# Tuning a nanobody against a histidine kinase

The target is a histidine kinase from Methylobacteriaceae, or possibly one domain of it.

Target sequence: MSNVVPFLRRPAAPPVVVTDVVAVADDLFALLEQLELVSARAAAMGRPAREVERTVQNLLDAVTAVERALDCIGEGDEAGQAR

Starting nanobody (numbered sequentially, like the target): QVQLQESGGGLVQAGGSLRLSCAASGRTSSIYAMGWFRQAPGKEREFVATIIWKRGLTYYTDSVKGRFTISRDNAKNTVYLQMNSLKPDDTAVYYCAALLEAGGRIYDQGDYDYWGQGTQVTVSS

Computed backbone of the complex, before any changes:
């Protein structure tokens, strides 16, 4: 923790760590919502079935990756439970 | 260990409706997706519909879009398939399936980990 206002000699620093975590989590939730909307749109895009299925599956894989990133943020909470 | 039990199959006239149910029991908290496949006599088992459990997203094979609706009841760990405007071509054994691994391929029967015993749907002309 730093009580000193940053100067030119001290680079941007950890005091925004809590803010950065919240911002990252918020952005990841926003990405999930967009990926889900696009996945639904892709499922309805009048194209051959294999093209649609491959596109949808890749988008669902992206959803899973974002969910795993969000889980990493929560690992500290799980550690307290697992002991 | 997840056990799946289908119900709701039967004989129905073309144009009619049926609602299939699939109740999941056991360690259901790990389910990523649940869905329906069907197999007509002499045919390969084919994808019908699936729902992503956590997000509620639904996907359908083209031949059932607009006629079938997959839905879920989280409290009962149950997935439903509402089948409307049934056609003789819909005659098949319908299987409920559960996919546990996030990132599994929802259209590929080989990625589904647990299967029910199947319920017969027969659509007469």
């Amino acid at each position: 923790m730093s009580n000193v206002v940053p100067f030119l000699r001290r680079p941007a620093a950890p005091p925004v760590v809590v803010t950065d975590v919240v911002a990252v989590a918020d952005d990841l939730f926003a990405l999930l919502e967009q990926l889900e909307l696009v996945s639904a749109r892709a499922a309805a895009m009048g194209r051959p079935a294999r093209e649609v299925e491959r596109t949808v599956q890749n988008l669902l894989d992206a959803v899973t990756a974002v969910e795993r990133a969000l889980d990493c943020i929560g690992e500290g909470d799980e550690a307290g439970q697992a002991r | 260990q997840v056990q799946l039990q289908e119900s709701g199959g039967g004989l129905v006239q073309a144009g009619g409706s049926l609602r299939l149910s699939c109740a999941a029991s056991g360690r259901t908290s790990s389910i990523y997706a649940m869905g329906w496949f069907r197999q007509a006599p002499g045919k390969e088992r084919e994808f019908v519909a699936t729902i992503i459990w956590k997000r509620g997203l639904t996907y359908y094979t083209d031949s059932v879009k607009g006629r079938f609706t997959i839905s879920r009841d989280n409290a009962k760990n149950t997935v439903y398939l509402q089948m409307n405007s049934l056609k003789p071509d819909d005659t098949a054994v319908y299987y409920c399936a559960a996919l546990l691994e996030a990132g599994g391929r929802i259209y590929d029967q080989g990625d589904y980990d647990y299967w029910g015993q199947g319920t017969q749907v027969t659509v007469s002309s």

All structures and binding changes here are predicted by a computational model, not measured.

## Round 1: What does Y107N do in CDR3?

Prediction: Y107N scores far below the starting nanobody, which remains the reference, the best design so far.

The binder's Tyr107 rests against target Glu53 and Val56. With asparagine there, the model finds no reliable placement for the nanobody. A small polar amide probably cannot cover the surface that the aromatic ring does.

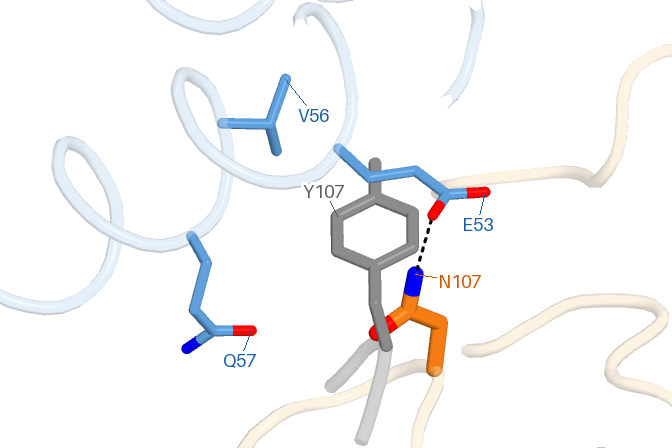
Y107N beside target Glu53, Val56 and Gln57, with the old side chain gray, the new one orange and target residues blue. The close-ups each come from a single predicted structure, whose polar contacts are dashed; a bond that most other predictions lack is treated as absent in the text.

## Round 2: How do L57W, G103T and R105L fare together?

Prediction: The trio underperforms in silico and is dropped.

In CDR2, Trp57 keeps leucine's contact with target Glu36, adds a hydrogen bond to it and reaches target Leu60 and Val63. In CDR3, Thr103 only grazes the target, and Leu105 meets target Gln57 as arginine did. However, binder Ile52 loses target Leu60, and binder Arg55 loses target Leu32. The bulky indole may gain its contacts at its neighbours' expense.

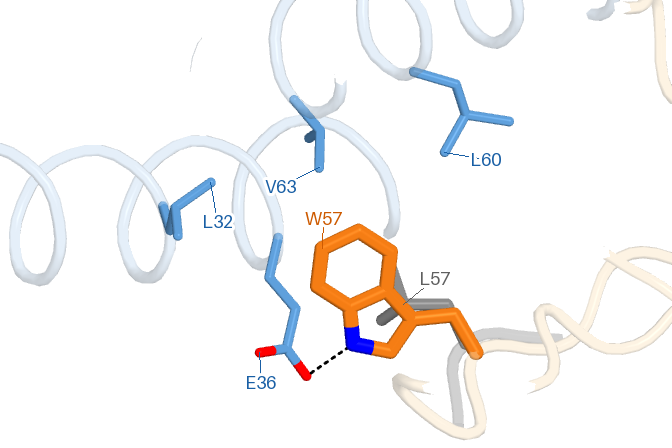
L57W among target Leu32, Glu36, Leu60 and Val63.

## Round 3: What about G103S with I106V?

Prediction: This variant is expected to be a much weaker binder, so the reference stands.

The binder's Gly103 skims target Gln57, Asp61 and Thr64, while its Ile106 touches target Leu60 and makes a backbone hydrogen bond to Gln57. The variant has no convincing docked structure. Serine may crowd the loop or restrict its shape, but this round cannot separate the mutations.

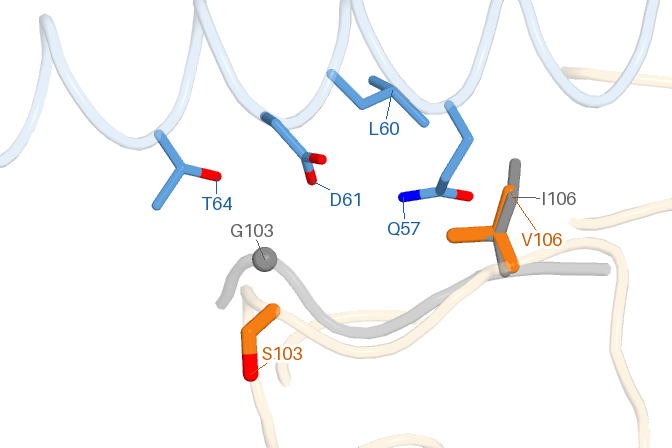
I106V and G103S near target Gln57, Leu60, Asp61 and Thr64.

## Round 4: What comes of Y32W, A102V and R105Y?

Prediction: The set scores below the reference and is not kept.

Trp32 in CDR1 and Val102 in CDR3 both settle against target Thr64, and Tyr105 retains the contact with target Gln57. Binder Tyr59 gains a hydrogen bond to target Ser39. In exchange, position 102 loses its backbone hydrogen bond to target Arg68, and binder Arg55 leaves target Leu32. Extra bulk around Thr64 seems to bring no net benefit.

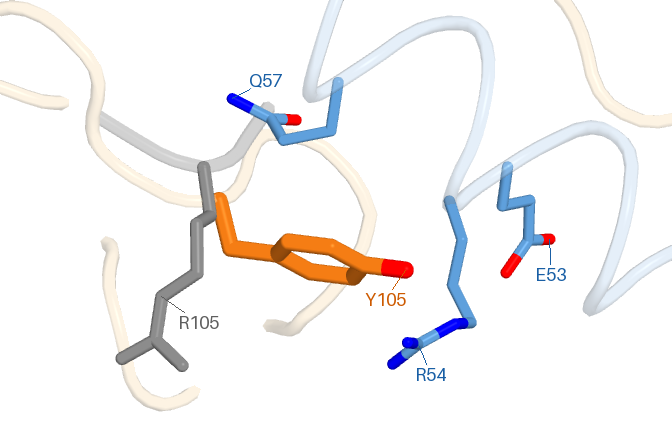
R105Y with target Glu53, Arg54 and Gln57.

## Round 5: Where do Y59F, I106V and D108E lead?

Prediction: The combination comes out ahead and becomes the reference.

In CDR2, Phe59 keeps tyrosine's contacts with target Ala43, Val56 and Leu60 and adds Ser39. Val106 preserves isoleucine's interactions, Glu108 has no lasting contact, and binder Arg55 loses target Leu32. A ring without a hydroxyl plausibly suits the largely nonpolar patch facing position 59, though no single mutation can take the credit. Since valine is tolerated here, G103S looks the likelier culprit in round 3.

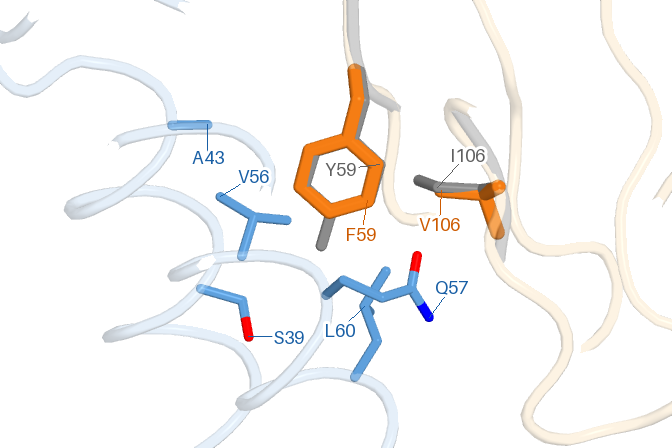
Y59F and I106V with target Ser39, Ala43, Val56, Gln57 and Leu60.

## Round 6: What does A102L do alone?

Prediction: Modelled affinity decreases sharply, and alanine stays.

Like valine in round 4, the binder's Leu102 leans on target Thr64 and gives up the backbone hydrogen bond to target Arg68. That a side-chain swap disturbs a backbone interaction suggests that larger residues push this part of CDR3 out of position.

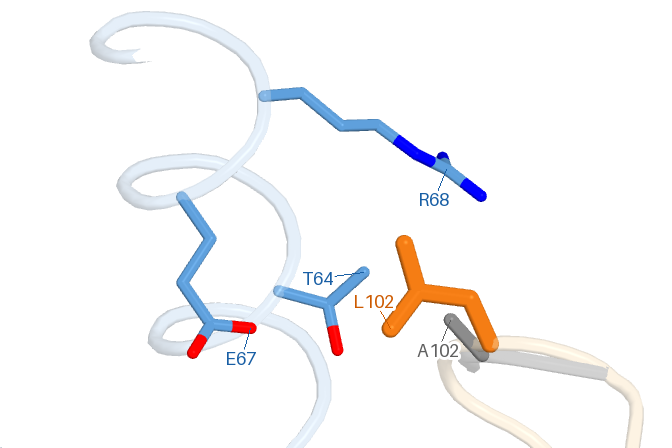
A102L near target Thr64, Glu67 and Arg68.

## Round 7: How does R55W play out in CDR2?

Prediction: R55W falls far behind the reference and is discarded.

The binder's Arg55 forms salt bridges with target Glu36 and Glu67. Tryptophan is large but has no charge to offer either carboxylate, and the model cannot dock the variant with any certainty. Charge pairing here probably helps anchor the nanobody.

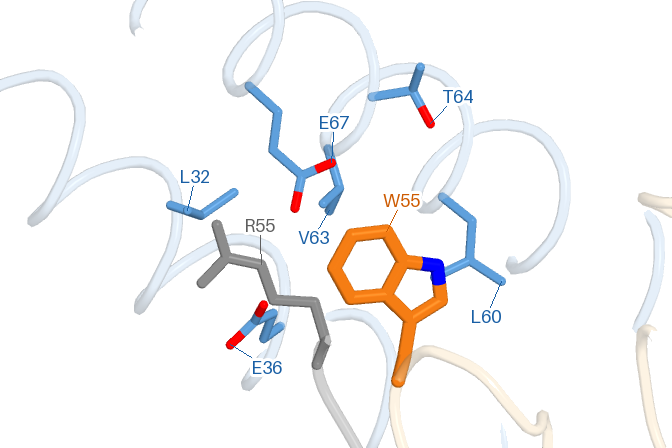
R55W among target residues including Leu32, Glu36 and Glu67.

## Round 8: What happens with K54R, R55Y and G104N?

Prediction: The variant scores far below the reference, which is retained.

No dependable complex emerges. K54R conserves a charge that only brushes target Glu67, whereas R55Y removes the charge behind the salt bridges. G104N adds a side chain where the binder's backbone hydrogen bonds to target Gln57. Given round 7, losing Arg55 could be explanation enough.

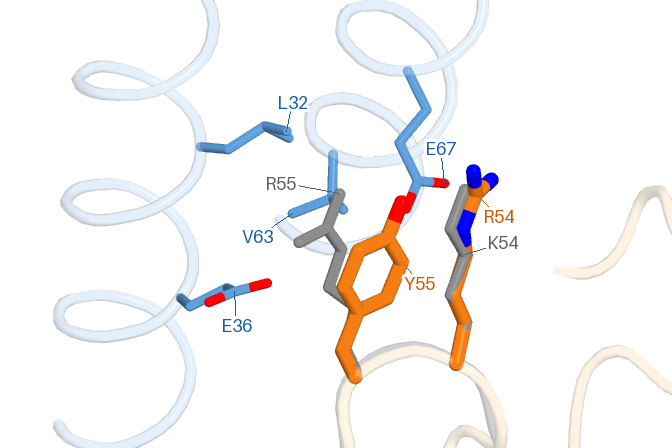
R55Y and K54R, overlaid on the reference pose, with target Leu32, Glu36, Val63 and Glu67.

## Round 9: What is the effect of L57K, R105Y and V106E?

Prediction: A much weaker binder is expected, and none of the three is kept.

Lysine at binder position 57 could in principle pair with target Glu36, which leucine touches, but the model settles on no binding mode. R105Y removes a positive charge beside target Gln57, and V106E puts a negative one against hydrophobic target Leu60. The cost of burying that carboxylate is one plausible cause.

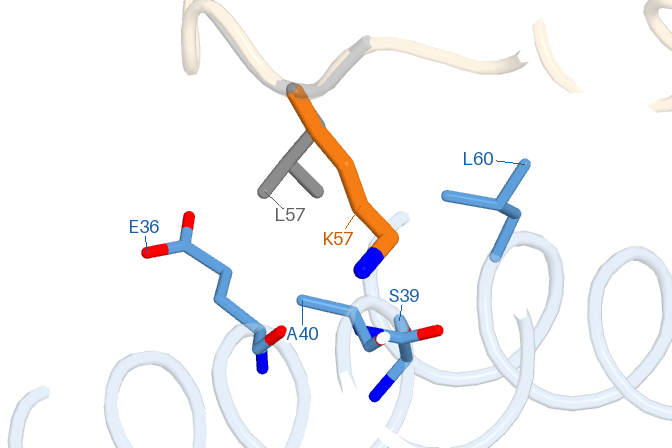
L57K, superimposed on the reference pose, near target Glu36, Ser39, Ala40 and Leu60.

## Round 10: How does CDR3 respond to A102G, G103R and V106S?

Prediction: The design underperforms badly in silico, leaving the reference unchanged.

Its position on the target is uncertain. In the binder, Gly102 may loosen the loop near target Arg68, Arg103 needs far more room than glycine, and Ser106 offers target Leu60 less nonpolar surface than valine. Any of these could contribute.

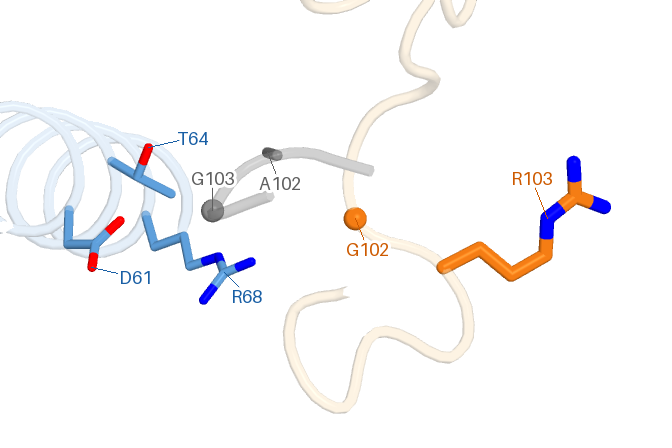
G103R and A102G, placed on the reference pose, with target Asp61, Thr64 and Arg68.

## Round 11: What follows from I52L and Y107E?

Prediction: Computed affinity decreases steeply, so both are set aside.

The variant cannot be placed reliably. I52L reshapes a CDR2 side chain touching target Leu60. Y107E looks more disruptive, because it removes the ring lying against target Val56 and Glu53 and brings a negative charge toward that glutamate.

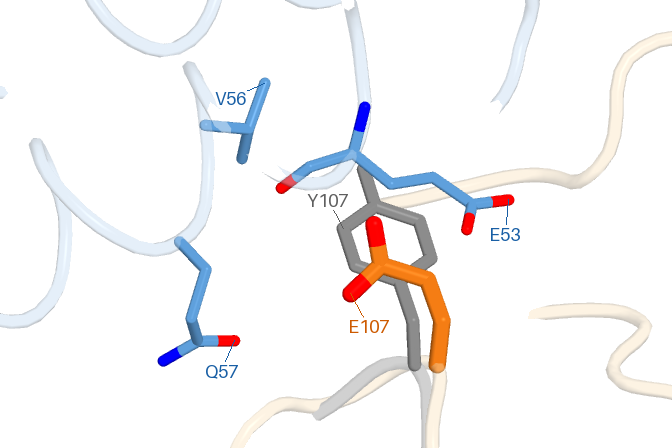
Y107E, overlaid on the reference pose, beside target Glu53, Val56 and Gln57.

## Round 12: What does G103R do by itself?

Prediction: G103R scores far below the reference, and glycine stays.

Target Asp61 is a potential salt-bridge partner, yet no trustworthy complex forms. Along with the serine and threonine variants, this suggests that binder position 103 needs glycine's small size or backbone freedom. This mutation alone could account for round 10.

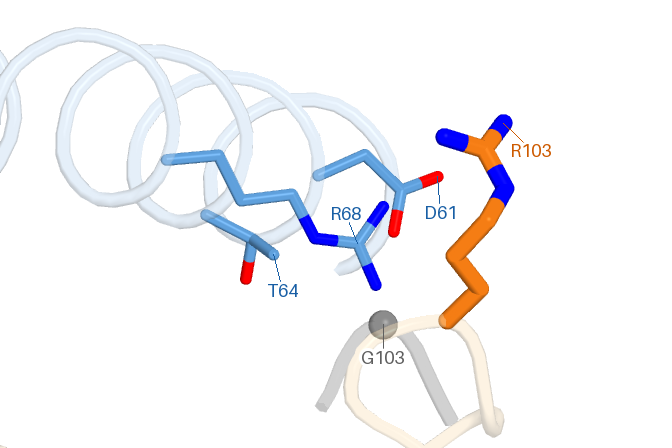
G103R near target Asp61, Thr64 and Arg68.

## Round 13: How do R55M, F59L and Y107S compare with the reference?

Prediction: They come out behind and are not carried forward.

Met55 touches target Glu36 and Leu60 but cannot make salt bridges. Leu59 holds target Ala43 and Val56 while losing Ser39 and Leu60. Ser107 hydrogen bonds to target Glu53 but loses Val56.

The nanobody also shifts. Its framework Phe47 meets target Glu53, and its Leu57 slides from target Glu36 to Ser39 and Ala43. Hydrogen bonds from binder Lys65 to target Ala43 and binder Ala102 to target Arg68 disappear. The new arrangement apparently compensates only in part.

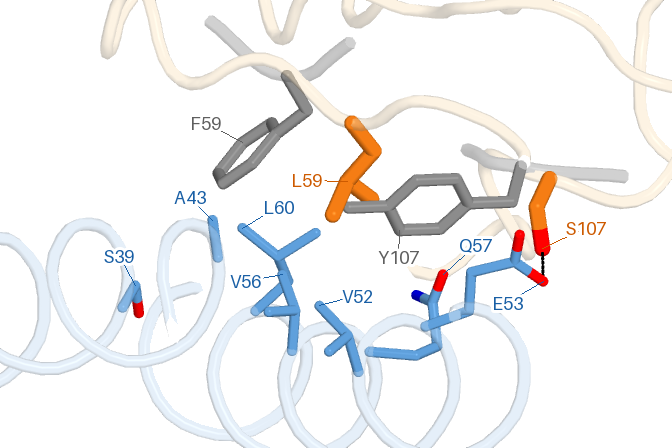
F59L and Y107S among target residues including Ala43, Glu53, Val56 and Leu60.

## Round 14: What difference does Y107F make?

Prediction: Y107F outperforms the reference in silico and is carried forward.

Phe107 lies against target Glu53 and Val56 just as tyrosine did, suggesting that the ring is what matters. The other changes do not explain the gain: binder Glu108 now sits near the like-charged target Glu53, binder Val106 loses target Leu60, and binder Ala102 loses its hydrogen bond to target Arg68. That bond therefore seems dispensable, pointing to bulk as the problem in round 6.

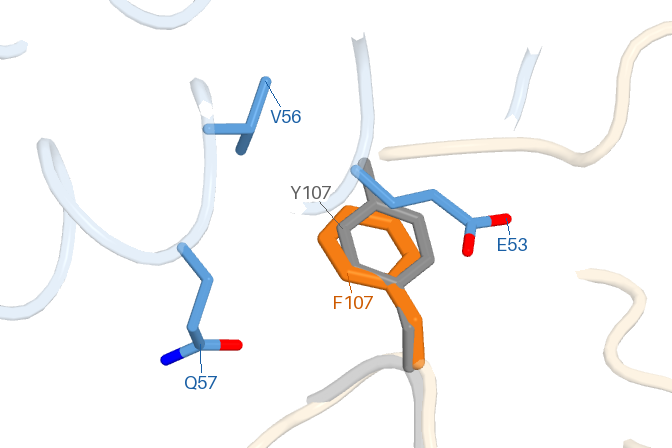
Y107F beside target Glu53, Val56 and Gln57.

## Round 15: What do I52L, R55H and G104S bring?

Prediction: The variant is expected to bind far more weakly, so the reference holds.

Much of the interface survives. Leu52 still meets target Leu60, and Ser104 keeps the backbone hydrogen bond to target Gln57. Binder Gly103 adds a backbone hydrogen bond to target Thr64, binder Val106 regains Leu60, and the like-charge approach at binder Glu108 disappears. But the mostly neutral His55 trades the salt bridges for a hydrogen bond to target Glu36, a loss that probably outweighs those gains.

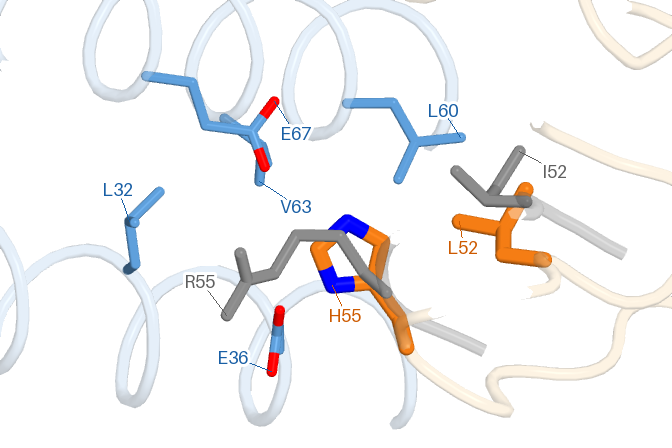
R55H and I52L with target Leu32, Glu36, Leu60, Val63 and Glu67.

## Round 16: How about R55N, L57R and R105L?

Prediction: This set lands far behind the reference and is dropped.

The mutations effectively move an arginine from binder position 55 to 57, still beside target Glu36, and remove another beside target Gln57. No clear binding mode results, hinting that the positive charge must sit where it can also reach target Glu67.

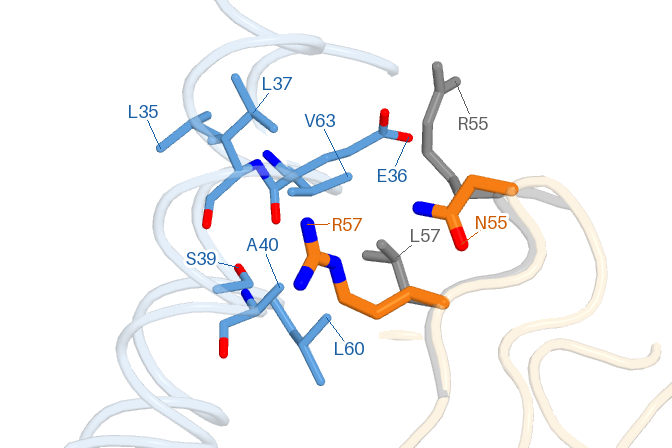
L57R and R55N, superimposed on the reference pose, near target residues including Glu36, Ser39 and Leu60.

## Round 17: What results from L57M and G110E?

Prediction: Modelled affinity increases, and this design becomes the reference.

Met57 keeps the contact with target Glu36 and extends to Leu60, while binder Arg55 regains target Leu32. In CDR3, position 110 makes no persistent contact before or after. Flexible methionine may fill the space without displacing its neighbours as tryptophan seemed to, although an indirect contribution from G110E cannot be excluded.

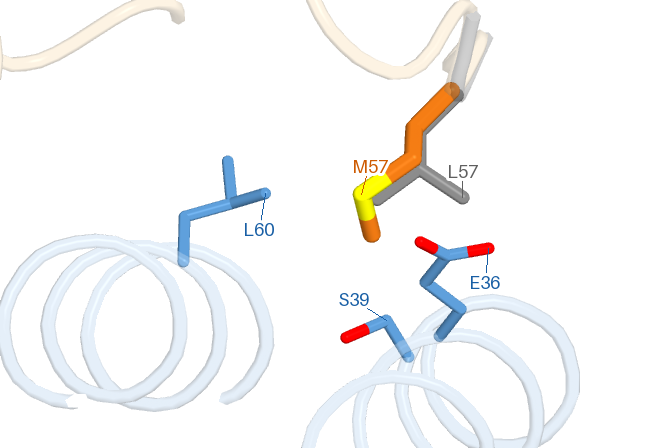
L57M with target Glu36, Ser39 and Leu60.

## Round 18: How do F59V and F107P fare?

Prediction: The pair scores far below the reference and is not adopted.

Both binder rings touch target Val56, with Phe59 also covering target Ser39, Ala43 and Leu60, and Phe107 target Glu53. Without them, the model finds no credible complex. Valine probably reaches too little of this surface, and proline may also distort CDR3.

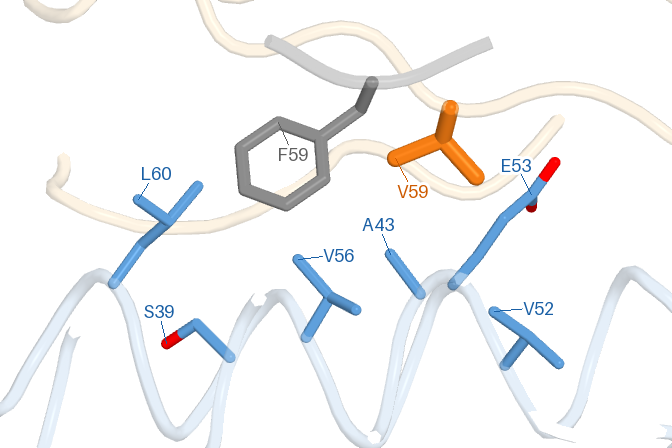
F59V among target residues including Ser39, Ala43, Val56 and Leu60.

## What does this target want from a binder?

The best design comes from round 17. It carries L57M, Y59F, I106V, Y107F, D108E and G110E, and it scores far above the start, with a confidently predicted interface.

Final sequence: QVQLQESGGGLVQAGGSLRLSCAASGRTSSIYAMGWFRQAPGKEREFVATIIWKRGMTFYTDSVKGRFTISRDNAKNTVYLQMNSLKPDDTAVYYCAALLEAGGRVFEQEDYDYWGQGTQVTVSS

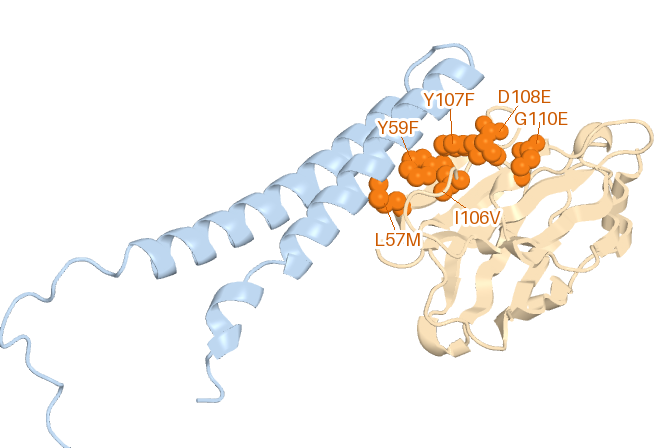
The final complex, with the target pale blue, the binder pale orange and side chains that differ from the start as orange spheres.

On this helical surface, the predictions favor arginine at binder position 55, bridging target Glu36 and Glu67. They also favor hydrophobic cover for target Val56 and Leu60, supplied by the binder's Phe59 and Phe107 rings and its aliphatic Ile52, Met57 and Val106. Hydrogen bonds complete the site, from the backbone of binder Gly104 and Val106 to target Gln57, which binder Arg105 also touches, and from framework Lys65 to the backbone of target Ala43.

The predictions argue against replacing binder Arg55, removing either ring, or enlarging Ala102 or Gly103. Charged residues at binder position 57 and polar ones at 106 also look unfavorable, though they appear only alongside other mutations.